# Designing a nanobody against RPR2

The target is RPR2 from Hepatospora eriocheir, possibly a single domain of it: MKKNNISVLEQINYLYKLAIKFPENKSFIKKIVNLTNHNQIKLGKLKRTICFKCNKVLILNKNLLMNYIKKESGFGLSRKCTECQSEKFYVFRNKK

The starting nanobody, numbered sequentially and not by an antibody scheme: QVQLQESGGGLVQAGGSLRLSCAASGRTPSTYDMGWFRQAPGKEREFVAAIDSLYGLANYADSVKGRFTISRDNAKNTVYLQMNSLKPEDTAVYYCAAYREDDDGYGDIYWGQGTQVTVSS

This is the structural model for those sequences.
């Protein structure tokens, strides 16, 4: 059974534009999360712009801090939401 | 996959300047964050500077802020590191890196071969 992923992607893009325009309204990001989970869609680069704990758009140097640091697991990228203090750490994997 | 070619290293007196270049080729180089790391003899590799692919903003290690400037030319798939007011402690092999995170909580990183920077007193 195939879903109409083009229409869902258009809805996600529209909701994302609304989330940028109205950043205090959490409902747009919540709807995006529900749509992606229901339709098994990957957000790609947009995933880096969303705090999934706060349901807010992340804006670098406003509510998002990025640091390149070494932790016990290795070097990586720390992305921290300053509104809820959640941190996502991306450990570097060497590619051939 | 992404291949990286550094250039611009060399010997310079303290207080001098160098400009490093790193040309990227391969699959969609513009989708990668690009940056520079360095490694002095007997020390661990450390972060120097990076410019992200999404925001186009630079981040710097505290030890180089105000002296180094990273820039990126997406049309040429090249990143530059302008190093001013060089100090002997900046002596290291400088590695270009291309980085992209995935959904699994890991980031894929590609390294160049490195270029030697030596700052004499």
């Amino acid at each position: 059974m195939k879903k109409n992923n083009i229409s869902v992607l258009e809805q996600i893009n529209y909701l994302y534009k609304l989330a940028i325009k109205f950043p205090e309204n959490k409902s747009f990001i919540k709807k995006i999360v529900n749509l992606t989970n229901h339709n098994q869609i990957k957000l790609g680069k947009l995933k880096r712009t969303i705090c999934f704990k706060c349901n807010k758009v992340l804006i670098l140097n406003k509510n998002l801090l990025m640091n390149y640091i070494k932790k016990e697991s290795g070097f990586g990228l720390s992305r921290k939401c300053t509104e809820c203090q959640s941190e996502k750490f991306y450990v570097f994997r060497n590619k051939k | 996959q992404v291949q990286l070619q550094e250039s611009g290293g060399g010997l310079v007196q303290a207080g001098g300047s160098l400009r490093l270049s790193c040309a990227a080729s391969g699959r969609t180089p513009s989708t990668y964050d690009m940056g520079w790391f360095r490694q002095a003899p007997g020390k661990e590799r450390e972060f120097v500077a990076a410019i992200d692919s999404l925001y186009g903003l630079a981040n710097y290690a505290d030890s180089v802020k105000g002296r180094f400037t990273i820039s990126r030319d997406n049309a040429k798939n090249t990143v530059y590191l302008q190093m001013n007011s060089l100090k002997p402690e900046d002596t290291a092999v400088y590695y270009c890196a291309a980085y992209r995170e995935d959904d699994d909580g890991y980031g894929d990183i590609y390294w160049g071969q490195g270029t030697q920077v030596t700052v004499s007193s």

Every structure and binding outcome here is a computer prediction, and none has been measured.

1. What happens when the binder takes Y55D/N59G/D103V/Y106E across CDR2 and CDR3? Predicted affinity decreases, so the starting design remains the parent, the best design so far. In it, Y55 hydrogen-bonds to the backbone of target L58, N59 grazes target M66 and Y68, D103 pairs with target K47, and Y106 lies against target V91 and R93. The variant cannot be placed reliably, and no single change can be blamed.

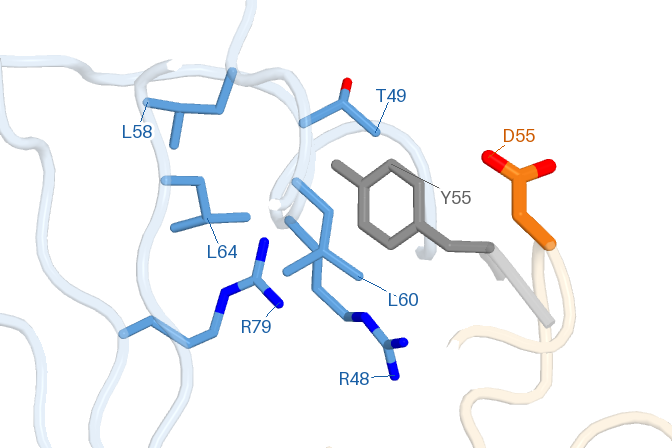
Y55D laid onto the parent's pose, with the old side chain gray, the new one orange, and target residues including L58 and L60 blue. Only one of the repeated predictions is pictured each time, with dashes for its possible hydrogen bonds; the description keeps to bonds found in a majority of the models.

2. How does the binder fare with D52A/Y55G/Y99L/Y110R? It is expected to bind more weakly, and the parent stays. D52 has only glancing contacts, but binder Y55 rests on target L60, Y99 on target L77 and F92, and Y110 on target K95. Losing so much aromatic surface may be costly, though there is no dependable pose to confirm it.

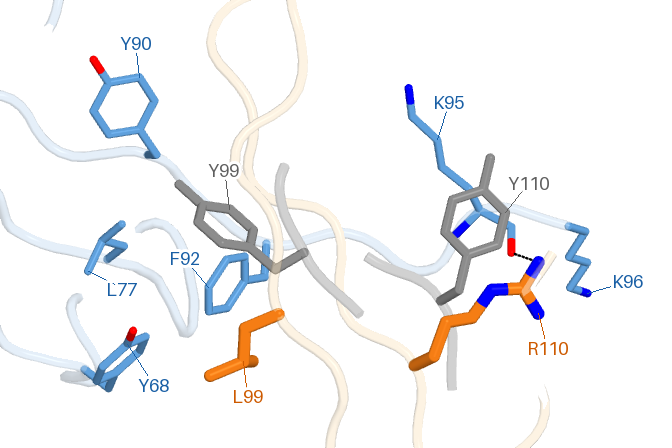
Y99L and Y110R, with target L77, F92 and K95.

3. What does Y110S, at the end of CDR3, do alone? It lowers predicted affinity and is dropped. The parent's tyrosine lies against target K95, whose long hydrocarbon stem offers a ring a good surface. Serine is probably too short to replace it, although the variant's placement is uncertain.

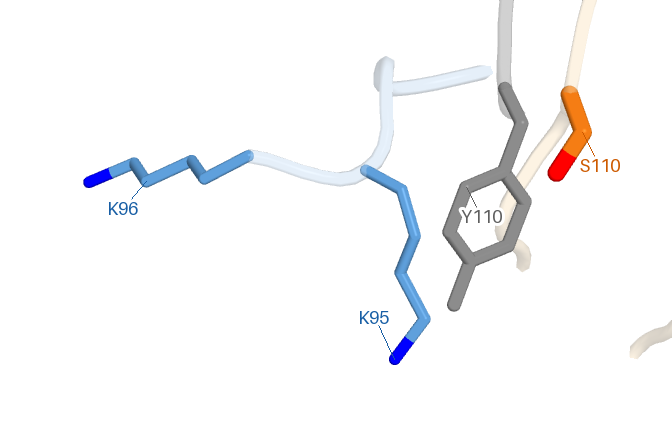
Y110S beside target K95 and K96.

4. And A50T, in CDR2? A weaker binder is expected, so alanine stays. It sits against target Y68, whereas threonine finds no lasting contact. Binder E101 and W111 pick up target F92 and F75, but the salt bridges from binder D102 and D103 to target R93 and K47 disappear. The branched side chain may shift how the nanobody sits.

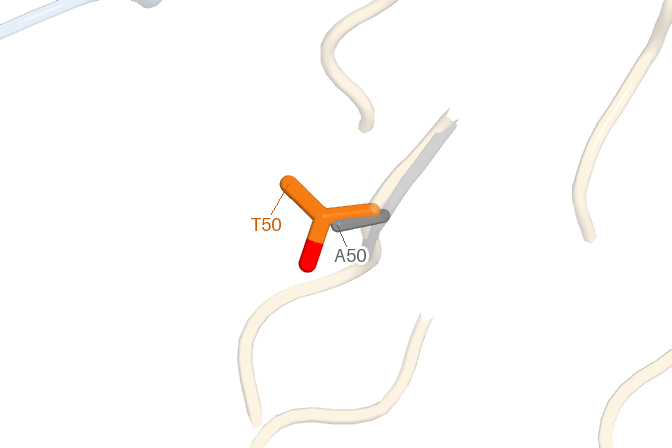
A50T, with the old binder laid onto the new pose and no target residue near enough to draw.

5. What follows from D33L in CDR1? Predicted affinity decreases sharply, and the parent is kept. Its aspartate forms a salt bridge with target R48, while the variant has no trustworthy pose. A likely reading is that a greasy side chain is a poor substitute for an acid next to this arginine.

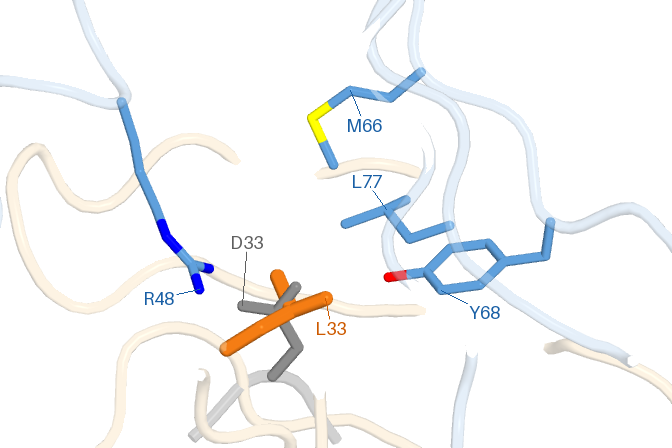
D33L among target R48, M66, Y68 and L77.

6. What about adding an acid to CDR2 with S53E? Predicted affinity is essentially unchanged, and serine is retained. It only brushes target K45 and R48, and glutamate forms salt bridges with both. However, binder D103 loses its bridge to target K47. That trade, along with the cost of pulling charges out of water, may cancel the gain.

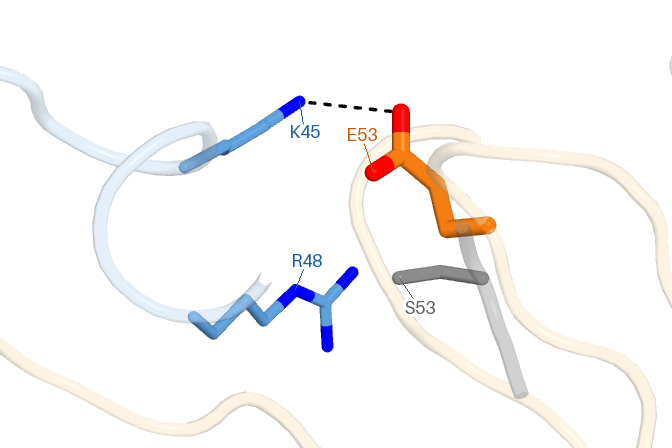
S53E with target K45 and R48.

7. How does its neighbour respond to D52Y? The variant is expected to be a weaker binder and is set aside. The aspartate makes only light contact with target R48 and L60, but that need not mean there is room for a ring. Crowding or lost charge could be responsible; with no reliable pose, the cause stays open.

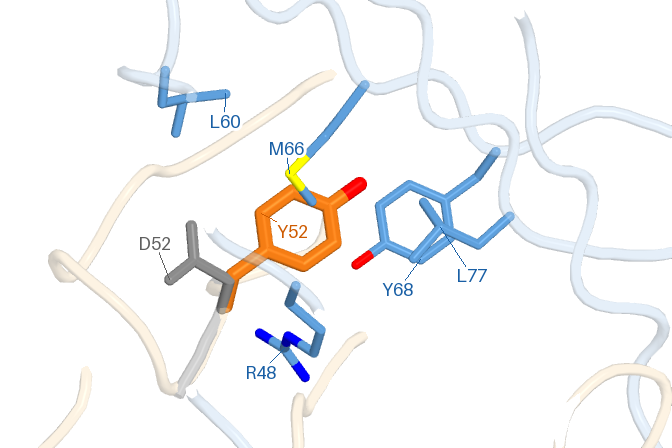
D52Y laid onto the parent's pose, near target R48, L60 and Y68.

8. What if one ring replaces another, in Y110H? Predicted affinity decreases, and tyrosine stays. Histidine still touches target K95, but neighbouring binder I109 loses its backbone hydrogen bond to that lysine. Together with Y110S, this suggests that the larger ring helps hold the end of CDR3 against the target.

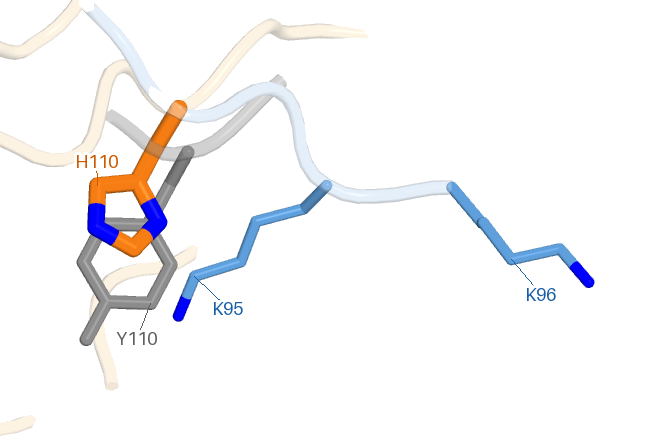
Y110H beside target K95 and K96.

9. Where does Y99M, in CDR3, lead? Predicted affinity increases, and this variant becomes the parent. Tyrosine contacts target L77 and F92; methionine keeps F92 and exchanges L77 for Y68. A flexible, nonpolar chain may fit this hydrophobic face of the target's strands more comfortably than a rigid ring bearing a hydroxyl.

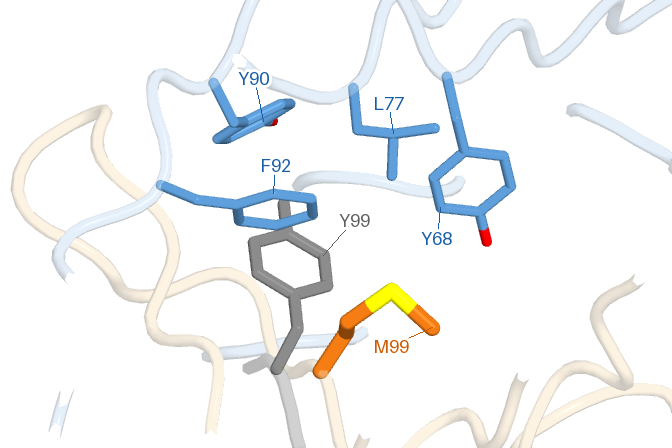
Y99M among target Y68, L77, Y90 and F92.

10. What comes of Y106H, further along CDR3? Binding is predicted to weaken, so the change is discarded. Tyrosine covers target V91 and R93, while histidine reaches only R93. The smaller, more polar ring presumably gives up useful nonpolar contact with the valine.

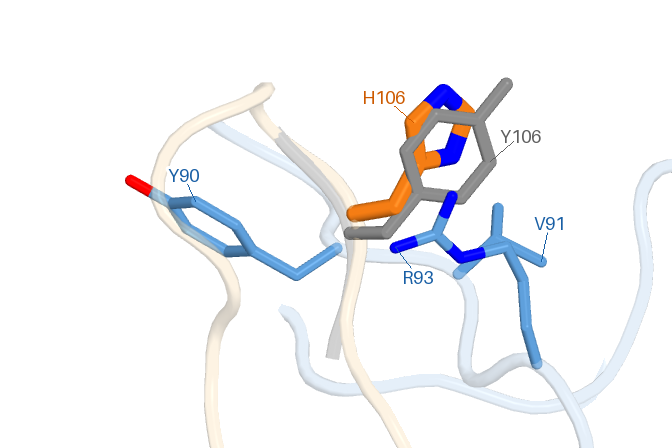
Y106H with target Y90, V91 and R93.

11. What does a single methyl group do, in G107A? A stronger binder is expected, and the change joins Y99M in the parent. The glycine's backbone hydrogen-bonds to the backbones of target V91 and R93. Alanine preserves this pairing and adds contact with target F92. That packing, perhaps helped by a stiffer backbone, plausibly explains the gain.

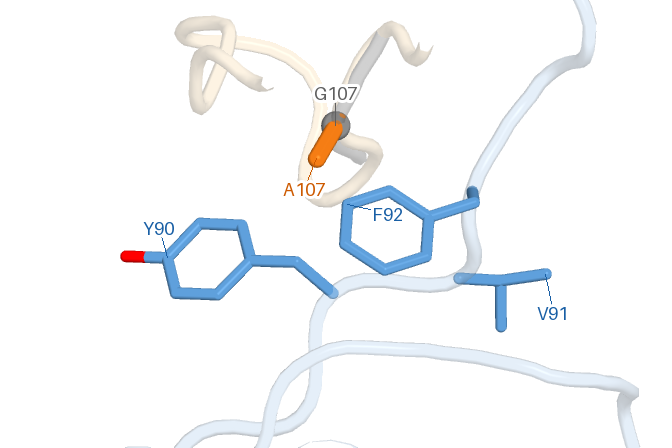
G107A alongside target Y90, V91 and F92.

12. How does Y55L/L57Y/A58L/D102R compare? Predicted affinity increases, and the whole set is carried forward. In CDR2, binder Y57 takes over the former role of Y55, hydrogen-bonding to the backbone of target L58 and lying against target I59 and L60. Binder L55 now reaches Y16 and T49 on the target's helices, while binder L58 hardly meets the target. In CDR3, R102 replaces a salt bridge to target R93 with a positive charge near target R93 and K95, which looks unfavorable. Among other shifts, binder G105 gains a backbone bond to target V91 and binder D104 loses its bridge to R93. The broader CDR2 footprint may outweigh the electrostatic cost, but this round isolates no single change.

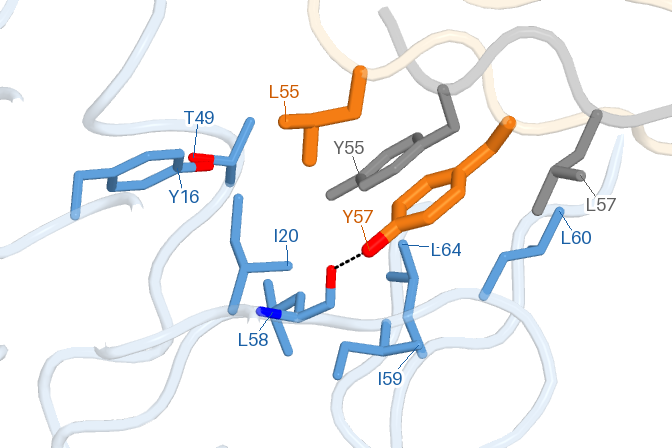
Y55L and L57Y, with target Y16, T49, L58, I59 and L60.

13. What is the effect of Y57I? The design is expected to bind more weakly, so tyrosine remains. Isoleucine keeps contact with target L60 but loses target I59 and the hydrogen bond to target L58. Binder L55 also leaves target T49, and binder N59 loses its bond to the backbone of target M66. Tyrosine's reach and hydroxyl seem to support this arrangement of CDR2.

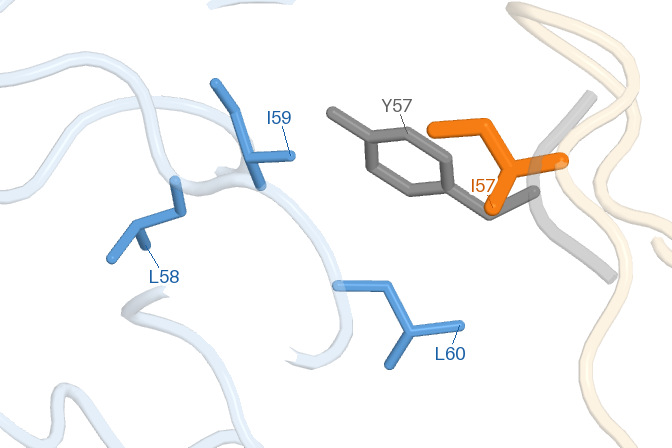
Y57I next to target L58, I59 and L60.

14. What happens with a proline in CDR3, E101P? Predicted affinity holds about level, and the parent stands. Glutamate contacts target R48, L77 and Y90 and forms a salt bridge with target R79; proline retains only R48 and Y90. Among shifts elsewhere, binder D104 regains its bridge to target R93, which may partly compensate.

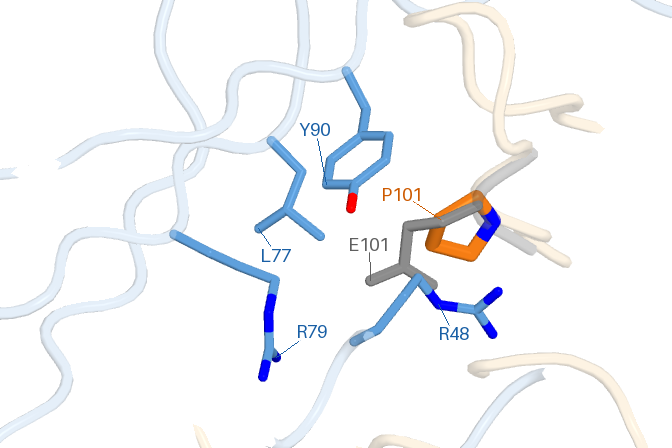
E101P among target R48, L77, R79 and Y90.

15. How about T31F/Y106D/D108Q/Y110E? A much weaker binder is expected, and none of these changes is kept. Binder position 31 still skims target K45, and position 108 still touches target K95. D106 trades packing on target V91 and R93 for a salt bridge to R93, while E110 loses the ring's contacts with target K95 and K96. Earlier single changes make the missing tyrosines the likely suspects, though their shares cannot be separated.

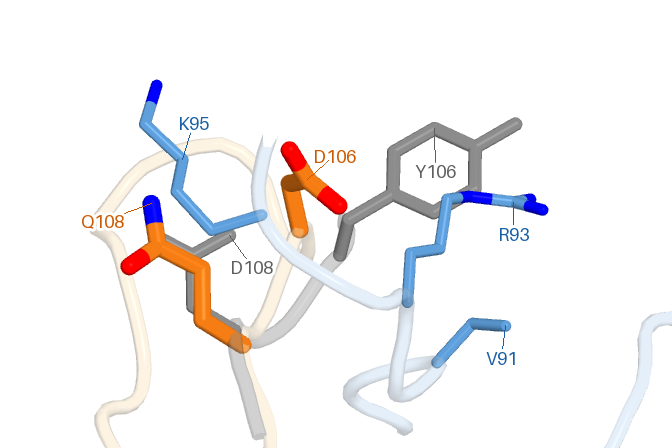
Y106D and D108Q, with target V91, R93 and K95.

16. What does T28N do in CDR1? Predicted affinity stays about the same, and the change is not adopted. Neither threonine nor asparagine makes a persistent contact with the target, so exchanging these small polar residues probably leaves the interface undisturbed.

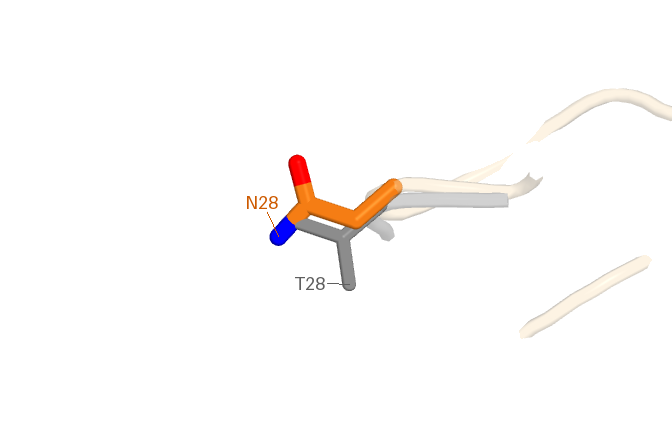
T28N, with no target residue close enough to show.

17. What results from L58I/R102I/D103E/Y106R? Expected binding is much the same, and the parent stays. Binder position 58 remains peripheral. I102 removes a positive charge near target R93 and K95, but R106 puts one beside R93 in place of the tyrosine's packing. E103 loses the bridge to target K47, while binder D33 and E44 gain bridges to target R48 and K70. Gains and losses may simply balance.

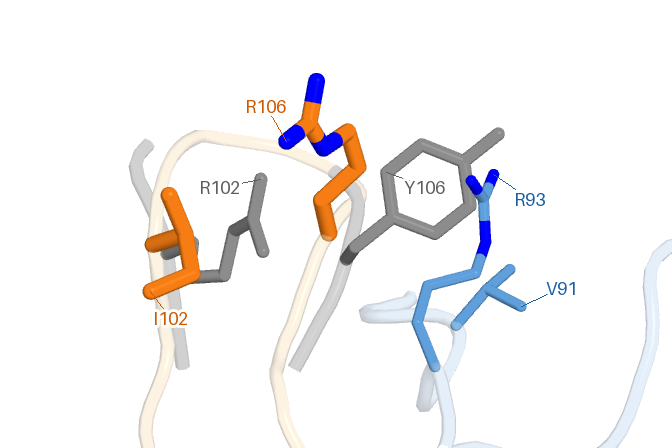
Y106R and R102I, with target V91 and R93.

The best design overall comes from round 12 and carries Y55L/L57Y/A58L/Y99M/D102R/G107A. It is expected to be a far stronger binder than the start, with moderate confidence in its modelled interface.

Its sequence: QVQLQESGGGLVQAGGSLRLSCAASGRTPSTYDMGWFRQAPGKEREFVAAIDSLLGYLNYADSVKGRFTISRDNAKNTVYLQMNSLKPEDTAVYYCAAMRERDDGYADIYWGQGTQVTVSS

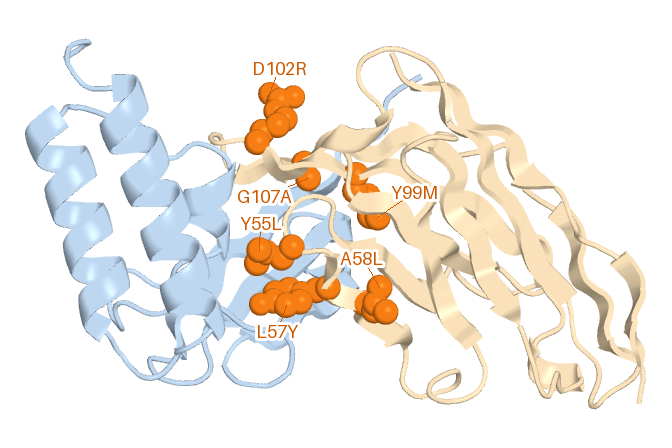
The whole final complex, with the target pale blue, the binder pale orange, and side chains that differ from the start as orange spheres.

So what does this target want from a binder? The predictions favor a CDR3 that runs alongside target V91 to K95, held by backbone hydrogen bonds from binder G105, A107 and I109. Around target F92, they prefer methionine to tyrosine at binder position 99 and alanine to glycine at 107. Tyrosines are favored at binder positions 106 and 110, where broad rings can cover target V91 and the long side chains of R93 and K95.

In CDR2, the predictions favor tyrosine at 57 to engage the target's L58 to L60 loop, accompanied by leucine at 55, although that leucine is tested only in combination. Binder framework residues F37 and F47 add aromatic contact with target Y68, and W111 hydrogen-bonds to target N94.

The predictions argue against shrinking the binder's tyrosines at 57, 106 and 110, enlarging A50 to threonine, or putting bulky uncharged residues in place of D33 and D52, even though those last three positions make no steady contact in the final model. The site is rich in lysine and arginine, yet new salt bridges do not reliably raise predicted affinity. Well-fitted packing and preserved backbone hydrogen bonds appear to be the better guide.